# Mutating a nanobody against a GYD domain-containing protein

The target, a GYD domain-containing protein from a Chloroflexota bacterium: MATYIMLLKWTQQGVRAVTEAPDRIKQNRATADQMGIRSVGIWVTMGEYDLAAVFDAPDDQTMAAFALAVARRENSTSQTMRAFSEDEFVQIASGLPKDAGG

The starting binder, a nanobody (VHH): QVQLVESGGGLVQAGGSLRLSCAASGSTSSIYNVGWYRQAPGKERELVAAILIGRGITYYADSVKGRFTISRDNAKNTVYLQMNSLKPEDTAVYYCAALDLTLEYFYWGQGTQVTVSS

The predicted pose of the binder on its target:
């Protein structure tokens, strides 16, 4: 399982039907569930982005397929970031050379 | 249009095994993956296992991992759930569901009862 952060913006179509967004979110969670993607948290946000979500997914291809499926419905666009926990980052950092120059 | 038919449910003693089948018909080439769900009385339906048709990748709920195995027979358009080391808490109606290639629409079977007696 790997962690991903997804930031979404409503399209013109998505905002015109924003009263349907709660149902769209529920549908996306059901899709994610059957794909083995766990919804860690979902927030509707103010500012540059309209929704932020955190997912645990089995692999990159599964998360990419889910993100594309959401996007092809044309209610939102998104950016998806592979995220590492603080503990995971400690492991990544410990594997780096102490000084590449010596 | 996809139709799913479950079979293989029944009564079994704790520690026993059952194999459920989910036979798909109709537009089966439009299926992305198949999942098995279960619903006990008064509880929400929960996913227990899923298999991606093309790549054969599988997912299991923690409560069944190591005891249940999902597999498929492409020639028969059938997905199986092998349930070993059954416990009374596995008692539920088991449903299969197909997610279509657009990842938007679900097709559900009718369900099959599994009862695990102590």
């Amino acid at each position: 399982m790997a962690t991903y952060i997804m930031l979404l913006k409503w399209t013109q179509q998505g905002v015109r039907a924003v009263t349907e967004a709660p149902d769209r979110i529920k549908q996306n969670r059901a899709t994610a569930d059957q794909m083995g993607i766990r919804s860690v948290g979902i927030w509707v946000t103010m500012g540059e982005y309209d929704l932020a979500a955190v997912f645990d997914a089995p692999d990159d291809q599964t998360m990419a397929a889910f993100a594309l499926a959401v996007a092809r419905r044309e209610n939102s666009t998104s950016q998806t970031m592979r995220a590492f926990s603080e503990d995971e980052f400690v492991q990544i950092a410990s594997g780096l050379p102490k000084d590449a120059g010596g | 249009q996809v139709q799913l038919v479950e079979s293989g449910g029944g009564l079994v003693q704790a520690g026993g095994s059952l194999r459920l089948s989910c036979a798909a018909s109709g537009s089966t080439s439009s299926i992305y993956n198949v999942g098995w769900y279960r619903q006990a009385p008064g509880k929400e339906r929960e996913l227990v296992a899923a298999i991606l048709i093309g790549r054969g990748i599988t997912y299991y709920a923690d409560s069944v991992k190591g005891r249940f195995t999902i597999s498929r027979d492409n020639a028969k358009n059938t997905v199986y759930l092998q349930m070993n080391s059954l416990k009374p808490e596995d008692t539920a109606v088991y449903y299969c569901a197909a997610l279509d290639l657009t990842l938007e629409y679900f097709y559900w079977g009718q369900g099959t009862q599994v009862t695990v007696s102590s």

The site is mostly helical and spans two stretches of the target, Gln27 to Gly36 and Pro58 to Arg73. At the start, target Gln34 forms hydrogen bonds with binder Asn33, Tyr37 and the backbone of Ala97, while target Met35 lies against binder Tyr32 and Leu103. Residues are numbered sequentially along each chain, without an antibody scheme.

All structures and outcomes here are computed predictions, untested by experiment. Each variant is made from the best design so far, the incumbent, and compared with it.

## 1. Tyr32Val

Where does Tyr32Val stand relative to the starting design? Far behind in predicted binding, so it is dropped. Tyr32, in the binder's CDR1 loop, rests against target Met35, and with valine the nanobody cannot be placed reliably. A short, branched side chain probably cannot cover the methionine as a ring does.

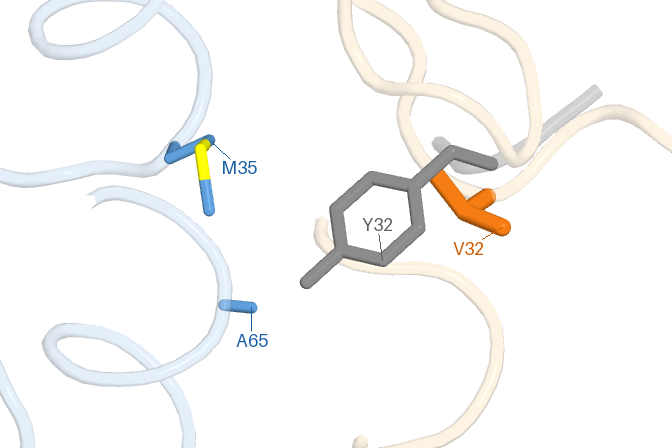
Tyr32Val, with the old side chain in gray, the new one in orange, and target Met35 and Ala65 in blue. The close-ups each come from a single predicted structure, whose polar contacts are dashed; only those that persist from model to model count as bonds in the text.

## 2. Leu99Tyr

Is Leu99Tyr better, worse or the same as the incumbent? Far worse, by prediction, and leucine stays. Leu99 in CDR3 only grazes target Thr31, Gln34 and Met35, yet tyrosine leaves no trustworthy model of the complex. A residue that makes little contact may still have little room to grow.

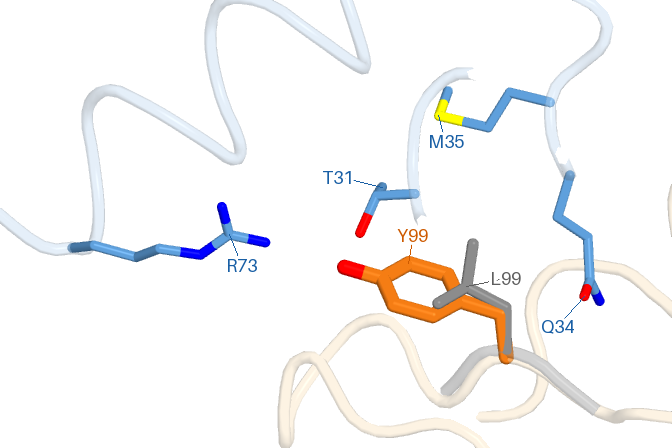
Leu99Tyr, overlaid on the earlier design's pose, near target Thr31, Gln34, Met35 and Arg73.

## 3. Ala98His/Glu104Arg

Is Ala98His/Glu104Arg favourable or unfavourable for binding? It is predicted to be strongly unfavourable, and neither mutation is kept. In CDR3, Ala98 brushes target Gln34, while Glu104 lies against target Arg73 and hydrogen-bonds through its backbone to target Gln27. The variant has no dependable placement. Histidine may crowd the loop, or arginine may repel target Arg73, but the two effects cannot be separated.

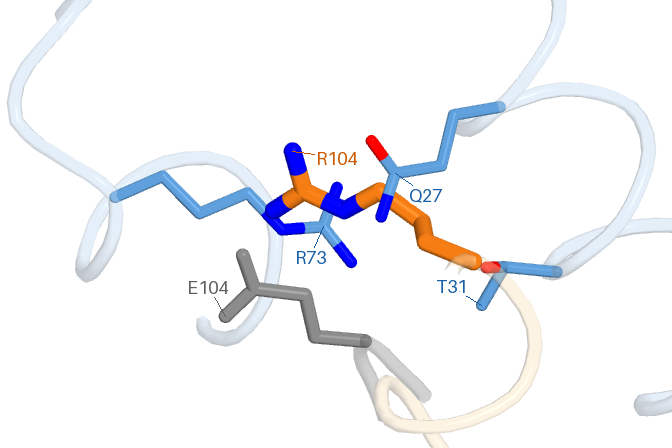
Glu104Arg, overlaid on the earlier design's pose, near target Gln27, Thr31 and Arg73.

## 4. Tyr59Phe/Leu103Ile

Where does Tyr59Phe/Leu103Ile stand against the incumbent? Ahead in predicted binding, and it becomes the new incumbent. In CDR2, Tyr59 touches target Gly36, whereas Phe59, lacking the hydroxyl, also meets target Gln34 and Met35. In CDR3, Leu103 contacts target Met35, Ala65 and Ala69, with backbone hydrogen bonds to target Thr31 and Arg73. Ile103 merely skims Arg73.

Other binder residues gain contacts: Tyr32 with target Ala65, Leu99 with target Thr31, and Leu101 with target Met35. This suggests that CDR3 resettles and the nonpolar surface is shared out differently, though neither mutation can be credited alone.

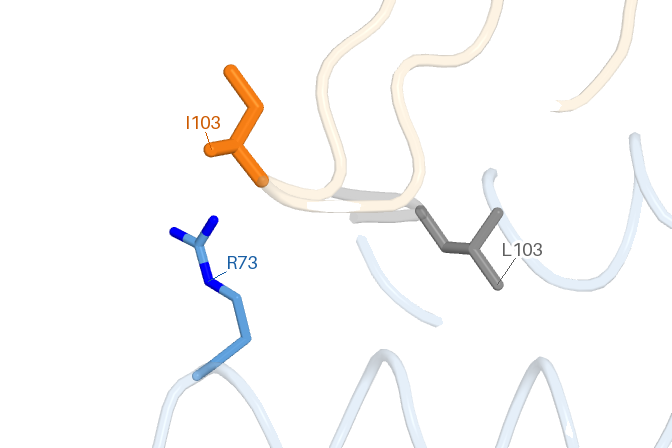
Leu103Ile beside target Arg73, with the old binder overlaid on the new pose.

## 5. Glu104Leu

Does Glu104Leu bind better, worse or the same? About the same, as modelled, so the incumbent stays. Binder Glu104 now lies against target Gln27, Asn28 and Thr31, hydrogen-bonding to Thr31 and the backbone of Asn28. Leucine keeps the position's backbone bond to Gln27 and its packing against Thr31, but exchanges the rest for contact with target Ala69 and Arg73. The new packing seems roughly to repay what is lost.

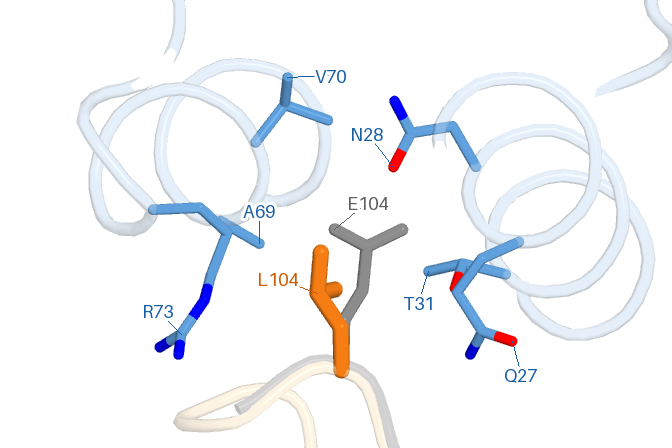
Glu104Leu among target Gln27, Asn28, Thr31, Ala69, Val70 and Arg73.

## 6. Ala97Gln

Is Ala97Gln favourable or unfavourable? Highly unfavourable for predicted binding, and it is discarded. Ala97, at the base of CDR3, hydrogen-bonds to target Gln34 through its backbone. With glutamine, no convincing complex emerges. The bond needs no side chain, and a longer one may disturb the surroundings that position it.

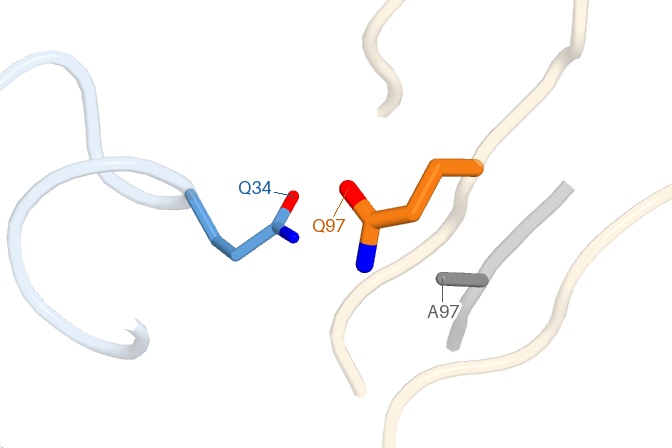
Ala97Gln beside target Gln34.

## 7. Ala97Lys/Tyr105Phe

How does Ala97Lys/Tyr105Phe place against the incumbent? Far behind in the prediction, so neither mutation carries forward. Binder Lys97 keeps the backbone bond to target Gln34 and adds packing against it. In CDR3, Tyr105 has a glancing contact with target Gln27, and Phe105 has no steady partner. These contacts do not explain so large a loss. A long side chain at position 97 is again a suspect, but lysine is not tested alone.

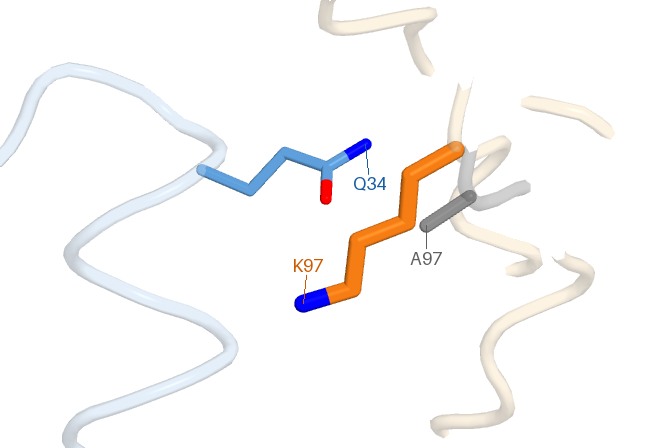
Ala97Lys beside target Gln34.

## 8. Leu99Phe/Glu104Gln

Is Leu99Phe/Glu104Gln better, worse or the same for binding? It is predicted to be much worse and is set aside. In the incumbent, Leu99 rests on target Thr31, and Glu104 hydrogen-bonds to target Gln27, Asn28 and Thr31. The variant's position on the target is uncertain. Glutamine could in principle make similar bonds, which casts suspicion on the bulky ring, but this pair cannot settle the matter.

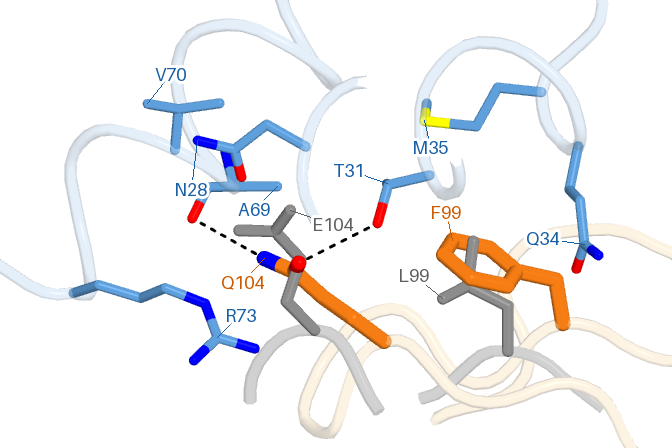
Leu99Phe/Glu104Gln with target Asn28, Thr31, Gln34, Met35, Ala69, Val70 and Arg73.

## 9. Leu99Phe

Is Leu99Phe alone favourable or unfavourable? Strongly unfavourable, as computed, and leucine remains. The incumbent's contact with target Thr31 gives way to a complex too uncertain to interpret. Phenylalanine is therefore enough to cause a large loss, perhaps because its rigid ring does not fit. The effect of Glu104Gln remains unknown.

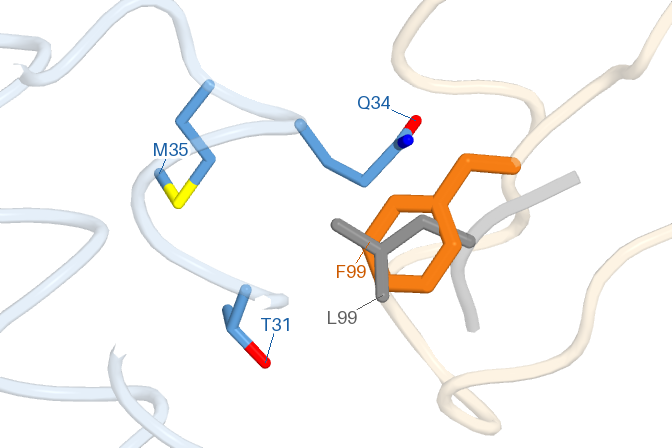
Leu99Phe near target Thr31, Gln34 and Met35.

## 10. Leu99Val

Where does Leu99Val stand relative to the incumbent? Far behind in predicted binding, and it is not kept. Binder Leu99 reaches target Thr31, while the valine variant finds no reliable pose. Valine is smaller, so excess bulk cannot explain every loss here. The position appears to need leucine's particular length and branching.

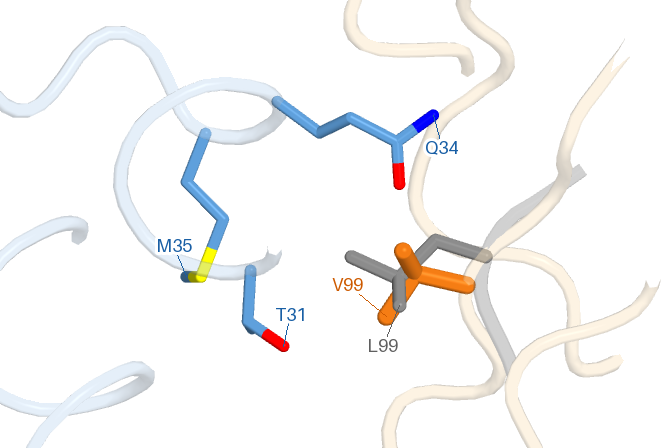
Leu99Val near target Thr31, Gln34 and Met35.

## 11. Tyr32Phe

Is Tyr32Phe better, worse or the same? Predicted binding is about the same, and the incumbent keeps its tyrosine. Both rings lie against target Met35 and Ala65. Together with the valine result, this suggests that the ring does the work at binder position 32 and the hydroxyl is dispensable.

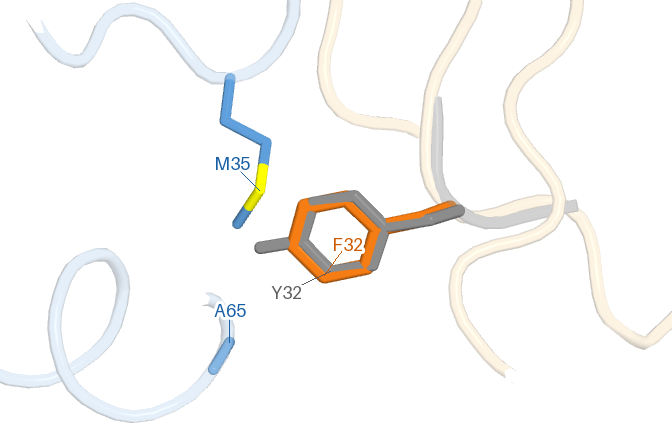
Tyr32Phe beside target Met35 and Ala65.

## 12. Glu104Met

Is Glu104Met favourable or unfavourable for binding? Favourable, by prediction, and the variant takes over as incumbent. Methionine gives up glutamate's hydrogen bonds to target Asn28 and Thr31, but still lies against both and against target Gln27, whose bond to the binder backbone persists. It also reaches target Ala69, Val70 and Arg73.

A long, flexible, nonpolar side chain seems able to bridge the two helical stretches. Leucine reaches the second only while giving up some packing on the first, which may be why it merely draws level.

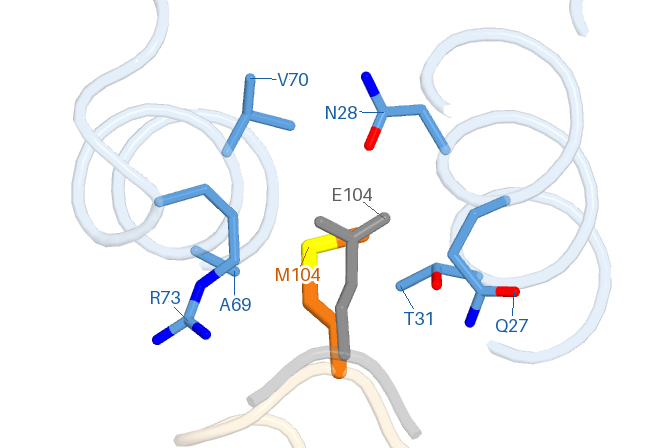
Glu104Met among target Gln27, Asn28, Thr31, Ala69, Val70 and Arg73.

## 13. Leu99Tyr

Where does Leu99Tyr stand when made in the present incumbent? Far behind, as modelled, so it is rejected. Binder Leu99 now contacts target Thr31 and Met35, and tyrosine again yields no credible placement. The preference for leucine survives the changes elsewhere in CDR3.

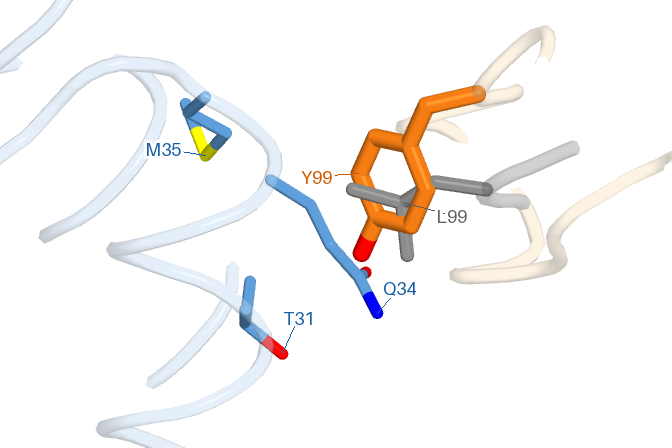
Leu99Tyr near target Thr31, Gln34 and Met35.

## 14. Phe106Leu

Does Phe106Leu bind better, worse or the same? About the same in the prediction, and phenylalanine stays. Phe106 in CDR3 covers target Ala30, Thr31 and Gln34, and leucine retains Ala30 and Gln34. Binder Met104 gains contact with target Phe66, but binder Tyr32 and Tyr37 lose their packing on target Ala65 and Gln34, respectively, and binder Arg55 loses a salt bridge to target Asp59. A nonpolar side chain without a ring appears adequate here.

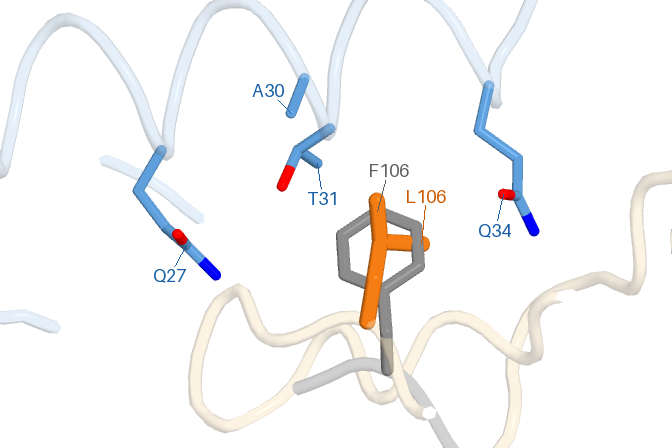
Phe106Leu near target Gln27, Ala30, Thr31 and Gln34.

## 15. Leu99Tyr/Leu101Phe

Is Leu99Tyr/Leu101Phe favourable or unfavourable? Very unfavourable for predicted binding, and both leucines stay. In CDR3, Leu99 touches target Thr31 and Met35, and Leu101 covers target Met35, Ala65 and Ala69. With both rings, the complex cannot be modelled with confidence. Leu99Tyr causes a large loss by itself, so all that can be said of Leu101Phe is that it offers no rescue.

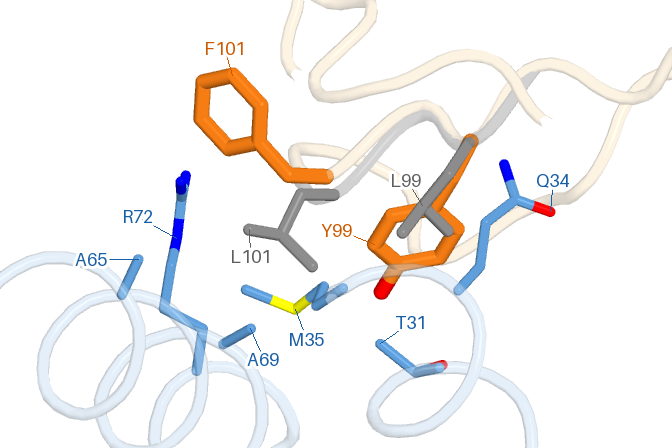
Leu99Tyr/Leu101Phe, overlaid on the earlier design's pose, with target Thr31, Gln34, Met35, Ala65, Ala69 and Arg72.

## 16. Asn33Ser

How does Asn33Ser place against the incumbent? Ahead in predicted binding, and it is carried forward. Asn33 in CDR1 sits against target Gln34 and hydrogen-bonds to its side chain and backbone. Serine preserves all of this and adds a bond from its own backbone.

New contacts join binder Ala50 to target Gln34, binder Leu52 to target Met35, and binder Phe59 to target Pro58. Phe59 leaves target Gln34, and binder Arg55 loses its hydrogen bond to target Gln61. The smaller polar side chain probably lets CDR1 and parts of CDR2 settle closer.

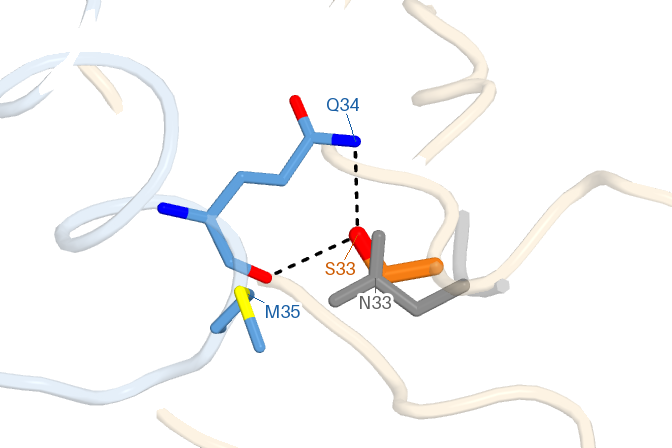
Asn33Ser beside target Gln34 and Met35.

## 17. Phe106Tyr

Is Phe106Tyr better, worse or the same as the incumbent? Worse, by prediction, so it is not adopted. Binder Phe106 lies against target Ala30, Thr31 and Gln34. Tyrosine keeps the Gln34 contact but replaces the others with hydrogen bonds to the backbones of Ala30 and Thr31, and binder Met104 loses its packing against target Gln27. The new bonds may not repay the lost packing and the cost of stripping water from a hydroxyl.

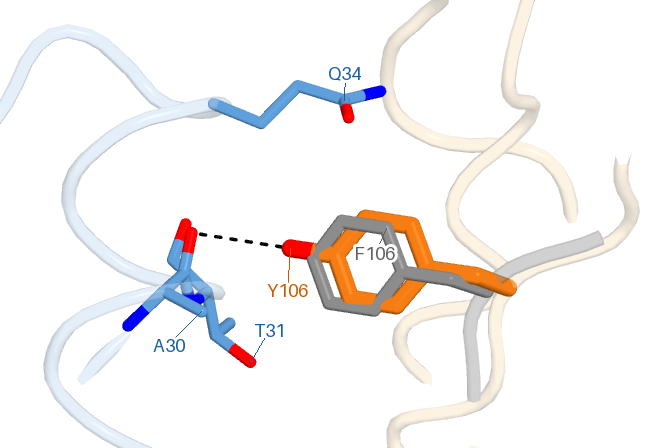
Phe106Tyr near target Ala30, Thr31 and Gln34.

## The resulting design

The best design overall carries Asn33Ser/Tyr59Phe/Leu103Ile/Glu104Met: QVQLVESGGGLVQAGGSLRLSCAASGSTSSIYSVGWYRQAPGKERELVAAILIGRGITFYADSVKGRFTISRDNAKNTVYLQMNSLKPEDTAVYYCAALDLTIMYFYWGQGTQVTVSS

It is predicted to bind far better than the starting nanobody, and its interface is modelled with confidence.

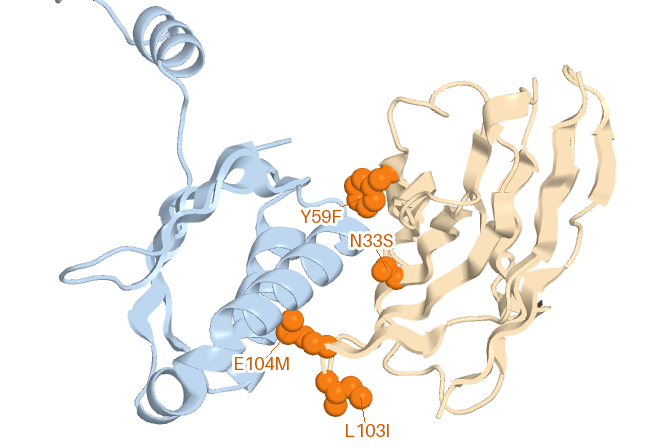
The whole final complex, with the target in pale blue, the binder in pale orange, and side chains that differ from the start as orange spheres.

## What this target wants from a binder

The predictions favour surrounding target Gln34 with hydrogen bonds, supplied by binder Ser33, framework Tyr37 and the backbone of Ala97. Small side chains suit binder positions 33 and 97: serine outperforms asparagine at the first, and both variants that lengthen the second fare far worse.

Around target Met35, they favour nonpolar cover from binder Tyr32, Leu52, Phe59, Leu99 and Leu101. Position 32 accepts tyrosine or phenylalanine, while position 99 tolerates none of the replacements tried for leucine. Phe59 and Ile103 are supported only as a pair.

At binder position 104, methionine does best, spanning from target Gln27 to Arg73. Position 106 prefers a nonpolar phenylalanine or leucine. Binder Arg55 forms a salt bridge with target Asp59, and the backbone of binder Thr102 bonds to target Arg73, though no variant tests either position.

The predictions disfavour valine at binder position 32, long side chains at 97, rings or valine at 99, and a hydroxyl on the ring at 106.